# A nanobody against a Clostridium DUF6143 protein

An isoleucine on one of the target's strands sits amid the site, with a hydrophobic patch to one side and an aspartate and the chain's C-terminal tail to the other. The target is a DUF6143 family protein from Clostridium, possibly one domain of it, and the binder is a nanobody. All structures and outcomes here are in silico predictions, with nothing measured.

Target sequence: MGNGSNAWAALVNPKNSGKDLFVNVFTISNFSSSTIKAEIWLNTRPPGNPAISSFVSPANTALCPPPKPKVLLEYVQSTHGIPCGGVNIYDRIVPPNTTIVSEEDGKFIIPAGGNFSLFLRSANNELINNNVAFGWWKKQVKF

Starting nanobody: QVQLQESGGGLVQPGGSLRLSCAASGTTLKNNQLGWYRQAPGKERELVASIYPGDKTYYAESVEGRFTISRDNVKNTLYLQMNSLKPEDTAMYYCRDFQAQSWGQGTQVTVSS

Here is the predicted structure of the unmutated complex.
């Protein structure tokens, strides 16, 4: 792909966590002058060497300190690669100077070792300037 | 009460095929996230395949191209078609309804070497 920089952010449920991860909501804010194409992937291998972020926002201000999660928020701000494996469940278009909100309401459940990934690319090969936030919860897997 | 009942396991030779079935009662499989897991002796239970609302599917790398997950909403039954079976596919196979957080009892698949 001859684009400039791609970016991605993912909620990652580590192997052996013993829990299922329920995705409640995500937002994408596009501060760029061009449209961002957002691909939503389950259980993919996003490209690049990720950093860990604390970009998780509480859903309720009365519950200010979030639980200490075994869930990771991983991201890469710039890569030329594409996702490998997994399944692309949605694509979204995020126009310039727009925030989209996607309410998932827990219908996509990420098992241990899986992830919920947002892969972001410029529609016109320009640099992406964006923010991503996730809301989620966890449930113990019972056998 | 949700009940999931697997069937279709057995002994097969390498390269053979089996189809597993998971009949459900007390829940409707339509629009649910469903999966097949397996557990080999001495290993943790691992996800093999998932099917999502809208019939999108996911497969573990070790089974991609050989296994097919599907469901029949009329019969309320989940399937796993397993082709080109290998000795490392030997395990107890479990179906799961993620929303109900329910498991079946398991069906044994043994691929003789």

Numbering runs sequentially along each chain, without an antibody scheme. The isoleucine is the target's I109, met by the nanobody's Q33 in CDR1 and F98 in CDR3. Mutations always refer to the nanobody, and each variant is built on and compared with the best design so far.

## CDR2 and the hydrophobic patch

What happens with Y52S/Y58G/R96G?

The variant ranks far lower, and the model cannot place it reliably. In the starting design, Y52 lies against the target's L42 and F108, Y58 covers N43 and G86, and R96 forms a salt bridge with D20. Serine and glycine supply neither the aromatic surface nor the charge, though the separate costs are unknown.

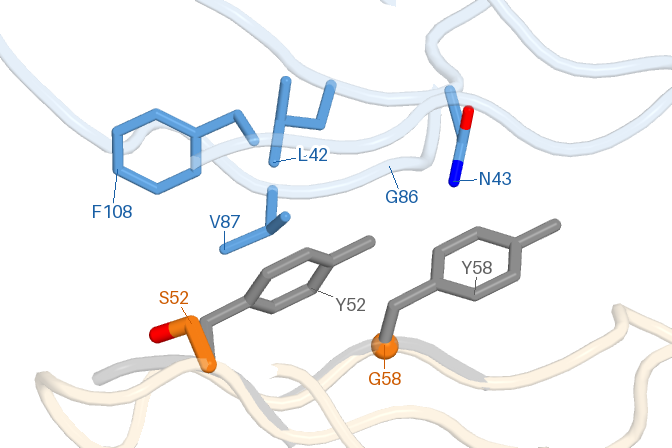
Y52S and Y58G are laid onto the earlier pose near the target's L42, N43, G86 and F108, with old side chains gray, new ones orange and target residues blue. In every panel, a dashed line is a polar contact in that particular model; only those that persist from model to model count as bonds in the text.

How does Y52G/T57S/Y58R fare?

The predicted loss is large, again without a dependable pose. The nanobody's R96 remains this time, and T57 only grazes the target's V87, so suspicion falls on the two tyrosines. Glycine leaves nothing to cover L42 and F108, and flexible, charged arginine may replace a ring poorly.

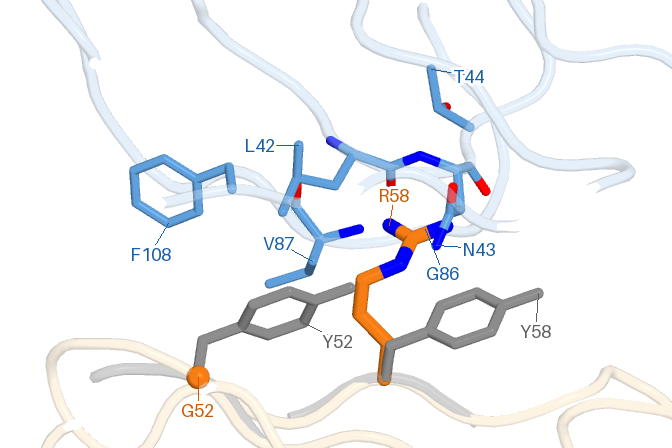
Y58R and Y52G are laid onto the earlier pose near the target's L42, N43, G86 and F108.

What does Q33Y/K56L do?

It underperforms badly in silico and finds no convincing placement. Q33 both rests against the target's I109 and hydrogen-bonds to its backbone, a fit that a rigid tyrosine may not reproduce. K56 lies along V87 and bonds to the backbone of N88, which leucine's side chain cannot do.

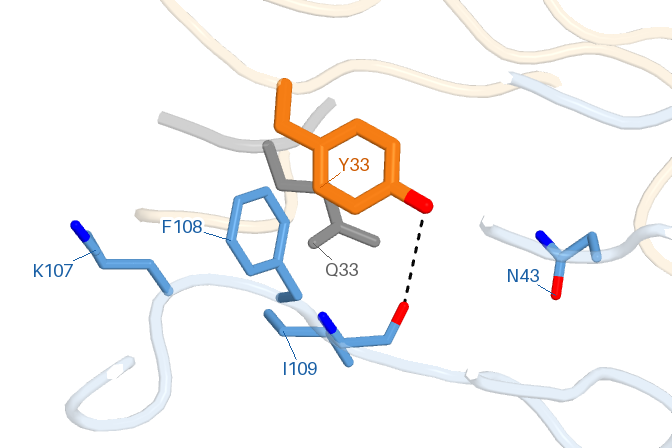
Q33Y is shown with the target's K107, F108 and I109.

## Where CDR2 and CDR3 meet the target backbone

What is the effect of Y58W/Q99R?

The predicted effect is positive, making this the best design so far. W58 keeps the contact with the target's N43, though not G86. Where Q99 only brushed K107 and I109, R99 reaches the backbone of D105 and G106 with hydrogen bonds, a natural role for arginine.

The nanobody's P53 also gains contact with K107, and its Q101 bonds to the backbone of Q140. These additions may explain the gain, but neither mutation is isolated.

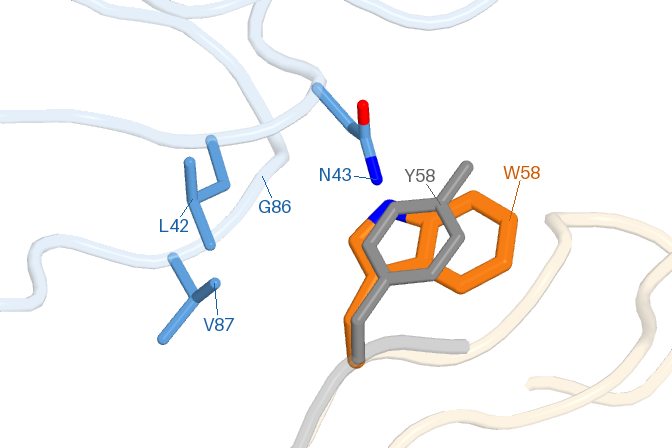
Y58W is shown with the target's L42, N43, G86 and V87.

Where does Y52F/W58Y/R99E rank?

It ranks lower. F52 still covers the target's L42 and F108 and adds V87, but lacks the hydroxyl that bonds Y52 to N43 in the best design so far. Y58 resumes its original contacts.

E99 cannot donate arginine's hydrogen bonds and only skims K107 and I109, while the nanobody's Q101 trades its bond to Q140 for one to K139. Lost polar contacts are a plausible cause.

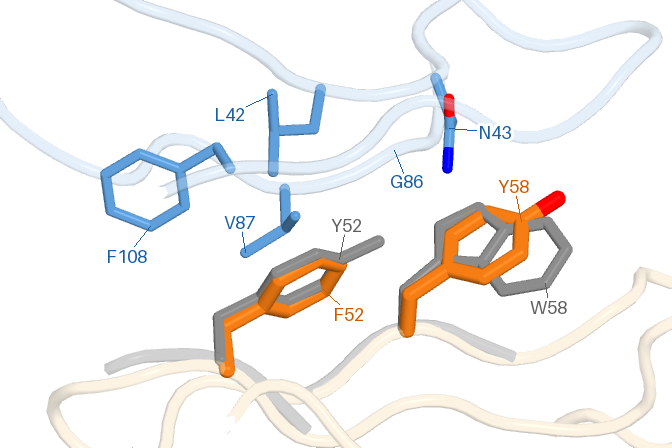
Y52F and W58Y are shown with the target's L42, N43, V87 and F108.

What comes of N32R/K56I/R96Y?

A predicted gain follows, and all three mutations are carried forward. I56 gives up lysine's bond to the target's N88 backbone but touches both V87 and I89, nonpolar partners that suit a branched hydrocarbon. Y96 replaces the salt bridge to D20 with a hydrogen bond, so that aspartate does not appear to require a positive partner.

The nanobody's Q101 now bonds to D20 too, and W103 reaches V141, although P53 loses touch with F108. Position 32 makes no lasting target contact with either side chain.

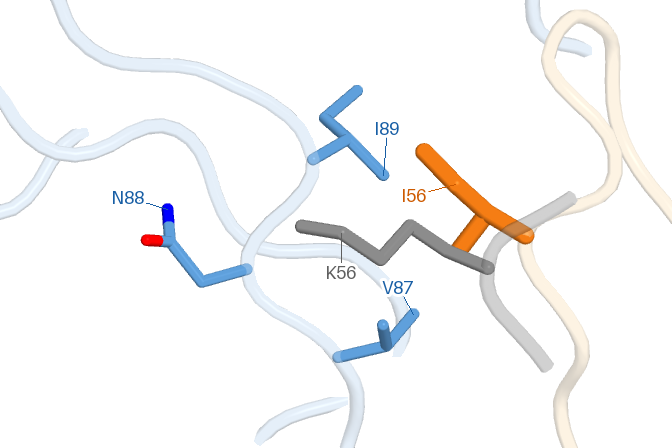
K56I is shown with the target's V87, N88 and I89.

How does P53E/G54R/R99P compare?

It outperforms the best design so far in silico and takes its place. E53 keeps proline's contact with the target's K107, adds a salt bridge to it and touches F108. R54 bonds to the backbone of I89, where glycine made no steady contact.

P99 gives up the bonds to D105 and G106 and settles against I109. Those bonds are therefore dispensable in this combination, perhaps offset by the new charge pair and nonpolar contact.

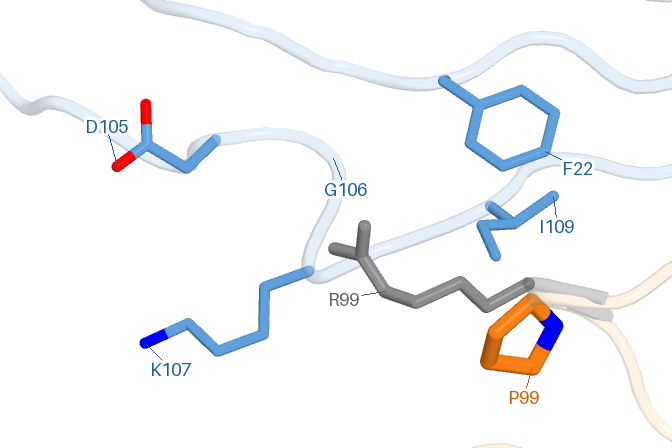
R99P is shown with the target's D105, G106, K107 and I109.

## Around I109 and the neighbouring strands

What does the model make of Q33L/F98W?

The pair is predicted to be strongly deleterious, with no trustworthy pose. Both original residues touch the target's I109. Leucine cannot make Q33's hydrogen bond, and tryptophan may fit poorly into the space F98 occupies.

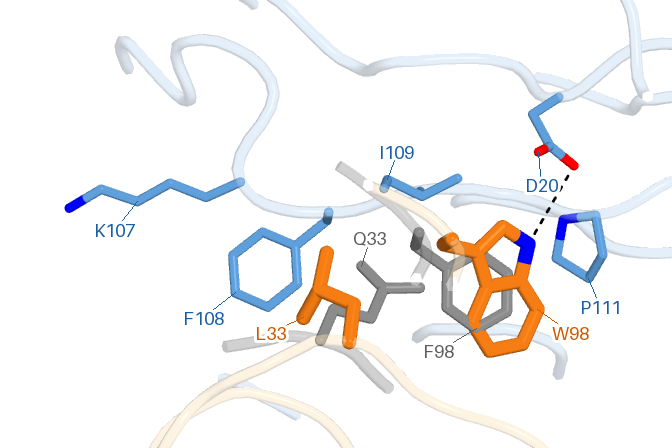
F98W and Q33L are shown with the target's F108, I109 and P111.

And T57Y/F98V/Q101Y?

This variant ranks much lower and cannot be positioned with confidence. Valine has less reach than F98 toward the target's I109. Q101 bonds to D20 and the backbone of K139 and Q140, a network that tyrosine is unlikely to copy. Y57 adds bulk at a position that scarcely meets V87.

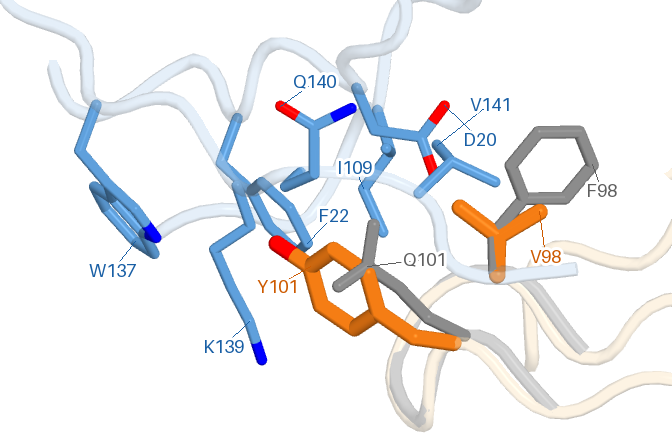
Q101Y and F98V are laid onto the earlier pose near the target's D20, I109, K139 and Q140.

What follows from Y52M/R54H/T57L?

The predicted effect is negative. M52 preserves contact with the target's L42 and F108, and L57 stays as marginal to V87 as threonine was. The visible change is at H54, which loses the bond to the I89 backbone and makes no steady contact. That may contribute, as may the missing ring at 52.

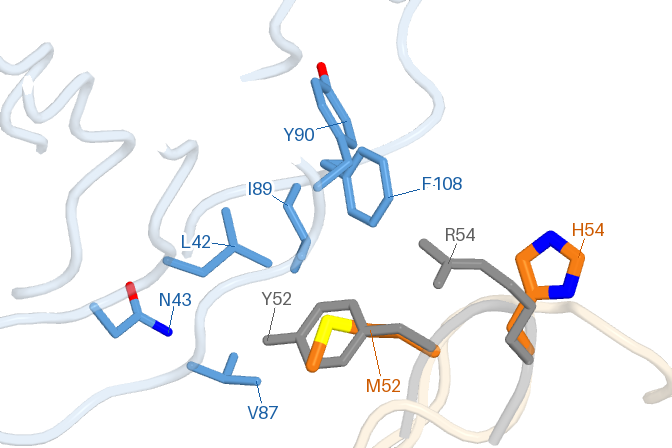
Y52M and R54H are shown with the target's L42, I89 and F108.

How does Q33H/E53K/F98M perform?

It brings a large predicted loss, and its placement is uncertain. K53 puts a positive charge where E53 paired with the target's K107, which should be repulsive. Histidine and methionine also alter the shapes that meet I109, so charge reversal cannot take all the blame.

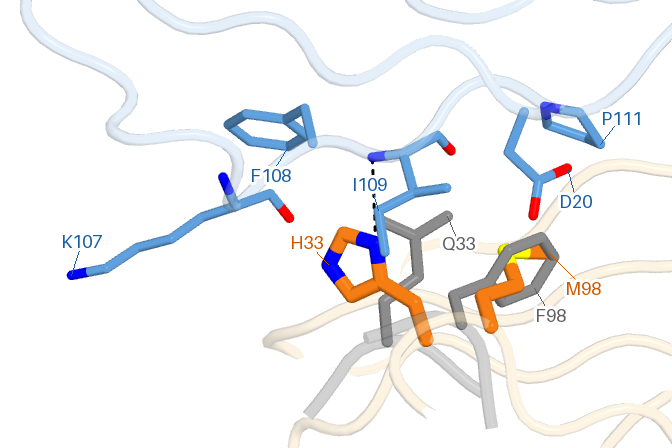
Q33H and F98M are shown with the target's K107, F108 and I109.

What about Q33W/I56M/F98Y?

It ranks far lower, with no reliable complex. Tryptophan is much bulkier than Q33, and Y98 adds a hydroxyl to a ring lying against the target's nonpolar I109. M56 remains hydrophobic but lacks the branching of isoleucine beside V87 and I89. Even the modest change at 98 cannot be judged separately.

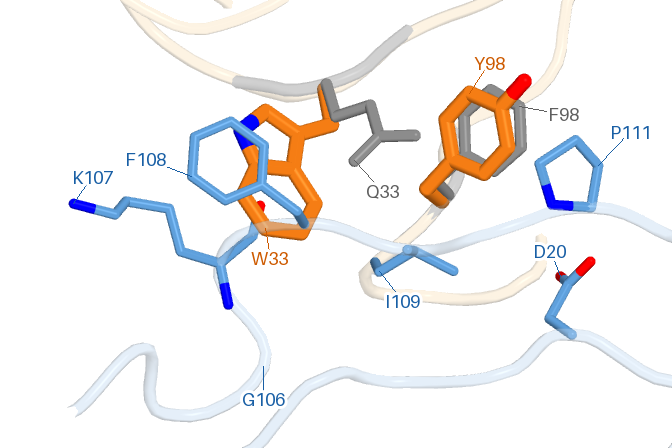
Q33W and F98Y are laid onto the earlier pose near the target's F108, I109 and P111.

## From the C-terminal tail across to CDR2

What is predicted for R54N/I56S/Q101I?

The variant underperforms by a wide margin in silico. N54 retains the bond to the target's I89 backbone, but small, polar S56 hardly reaches V87 and I89. I101 touches K139 and V141 while forfeiting glutamine's bonds to D20, K139 and Q140.

The nanobody's E53 also loses its salt bridge, although Y52 regains a bond to N43. The likely cost is putting a polar residue on a nonpolar patch and a nonpolar one among hydrogen-bonding partners.

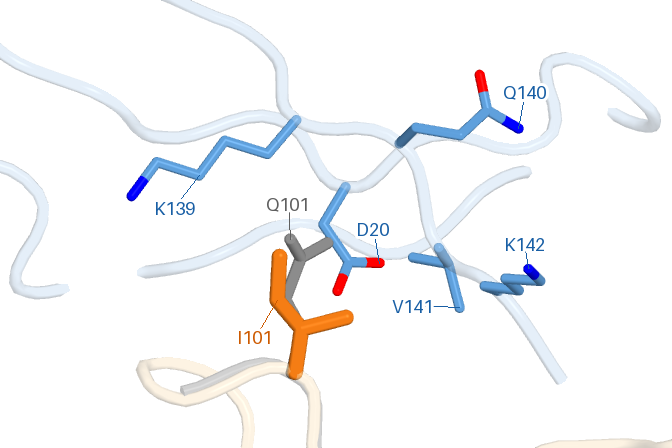
Q101I is shown with the target's D20, K139, Q140 and V141.

How does Y52E/E53G/T57E turn out?

The predicted effect is strongly negative. E52 still touches the target's F108 but loses L42, and brings a charge to a hydrophobic surface. G53 abandons both K107 and F108, salt bridge included. E57 remains at the fringe of V87, so the first two changes are the likelier causes.

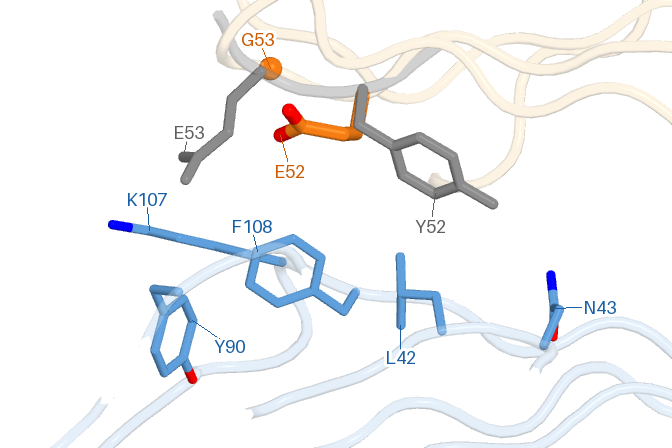
Y52E and E53G are shown with the target's L42, K107 and F108.

What results from Y52G/Y96F/F98L?

A steep predicted loss results, with no settled pose. Glycine removes the ring over the target's L42 and F108, F96 lacks the hydroxyl that bonds to D20, and leucine offers I109 a smaller surface. Separate parts of the interface are altered at once.

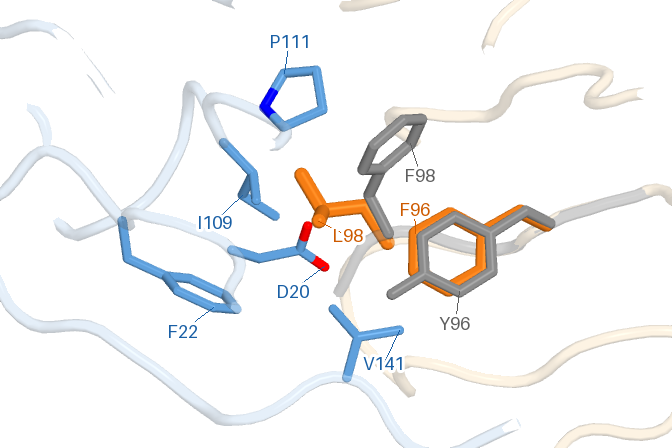
F98L and Y96F are laid onto the earlier pose near the target's D20, F22 and I109.

Where does Q33W/E53V/F98M land?

It ranks well below the best design so far, and the model finds no credible docking. V53 cannot pair with the target's K107, while both Q33 and F98 are again replaced beside I109. Their recurrence in unplaced variants suggests a shape-sensitive spot, though neither is ever changed alone.

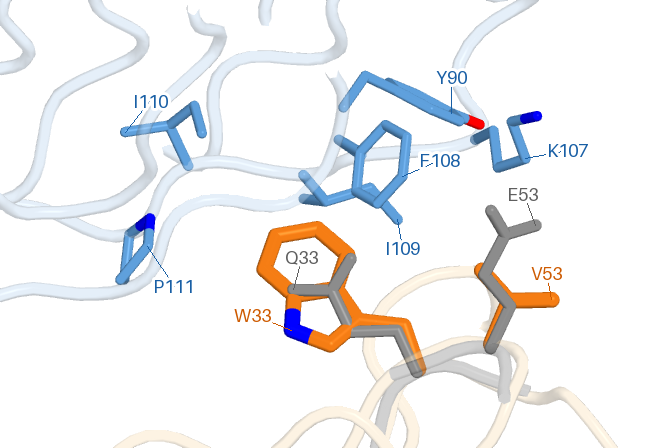
Q33W and E53V are laid onto the earlier pose near the target's K107, F108 and I109.

How is T57D/Y96N/F98L scored?

It is predicted to be highly deleterious and has no dependable placement. N96 can form hydrogen bonds but may be too short to reach the target's D20. L98 removes the ring against I109, and D57 introduces a charge near V87.

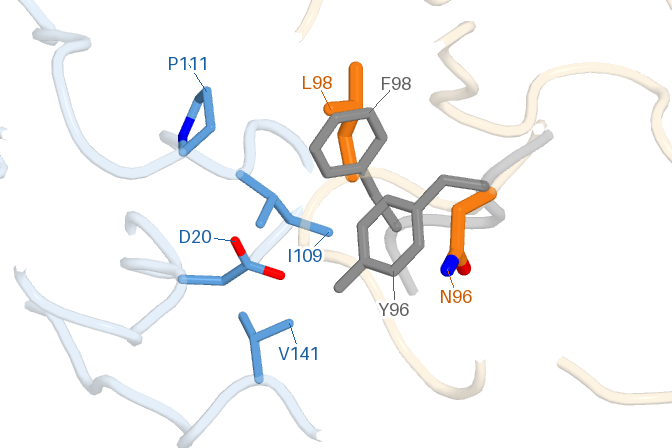
F98L and Y96N are laid onto the earlier pose near the target's D20, I109 and P111.

What happens with Y52L/W58L/P99I?

The variant ranks far lower, its pose unresolved. In the best design so far, Y52 covers the target's L42 and F108, W58 spans N43 and G86, and P99 meets I109. All the replacements are hydrophobic, so that property alone seems insufficient. Flat rings and proline's backbone constraint may matter.

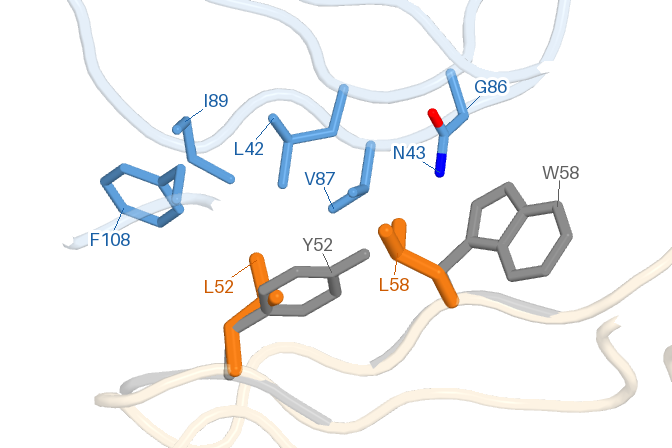
W58L and Y52L are laid onto the earlier pose near the target's L42, N43, G86 and F108.

## The whole interface

The overall best design carries N32R/P53E/G54R/K56I/Y58W/R96Y/Q99P. It ranks far higher than the start, and its interface is predicted with confidence.

Final nanobody: QVQLQESGGGLVQPGGSLRLSCAASGTTLKNRQLGWYRQAPGKERELVASIYERDITWYAESVEGRFTISRDNVKNTLYLQMNSLKPEDTAMYYCYDFPAQSWGQGTQVTVSS

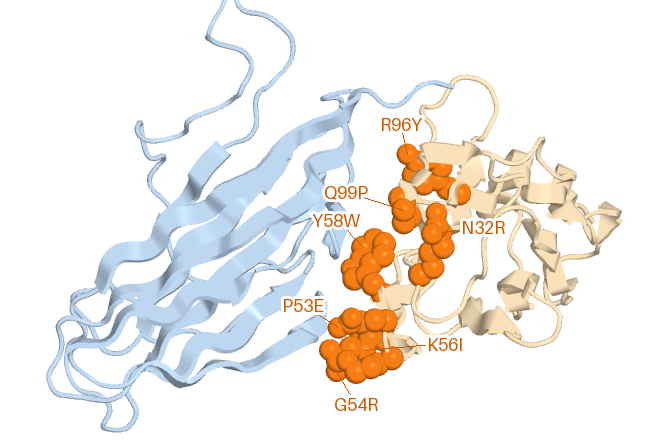
The final complex shows the target in pale blue and the nanobody in pale orange, with side chains that differ from the start as orange spheres.

Since mutations always come in groups, each preference is an inference. At the target's I109, the predictions favor keeping Q33 for its backbone hydrogen bond and F98 for its ring, with P99 alongside. Across CDR2, they favor tyrosine at 52 over L42 and F108, an aromatic at 58 by N43 and G86, and a branched hydrophobe at 56 against V87 and I89.

The favored polar partners are an acid at 53 for K107, a donor at 54 for the I89 backbone, tyrosine at 96 for D20, and glutamine at 101 for D20 and the K139 and Q140 backbone. Framework residues complete the modelled interface, with L47 against P111 and R45 and W103 against the target's tail. Positions 32 and 57 contribute little direct contact.

The predictions argue against replacing Q33 or F98, stripping the rings from 52 and 58, putting small polar or charged groups on the hydrophobic patch, and removing the side chains that pair with K107 and D20.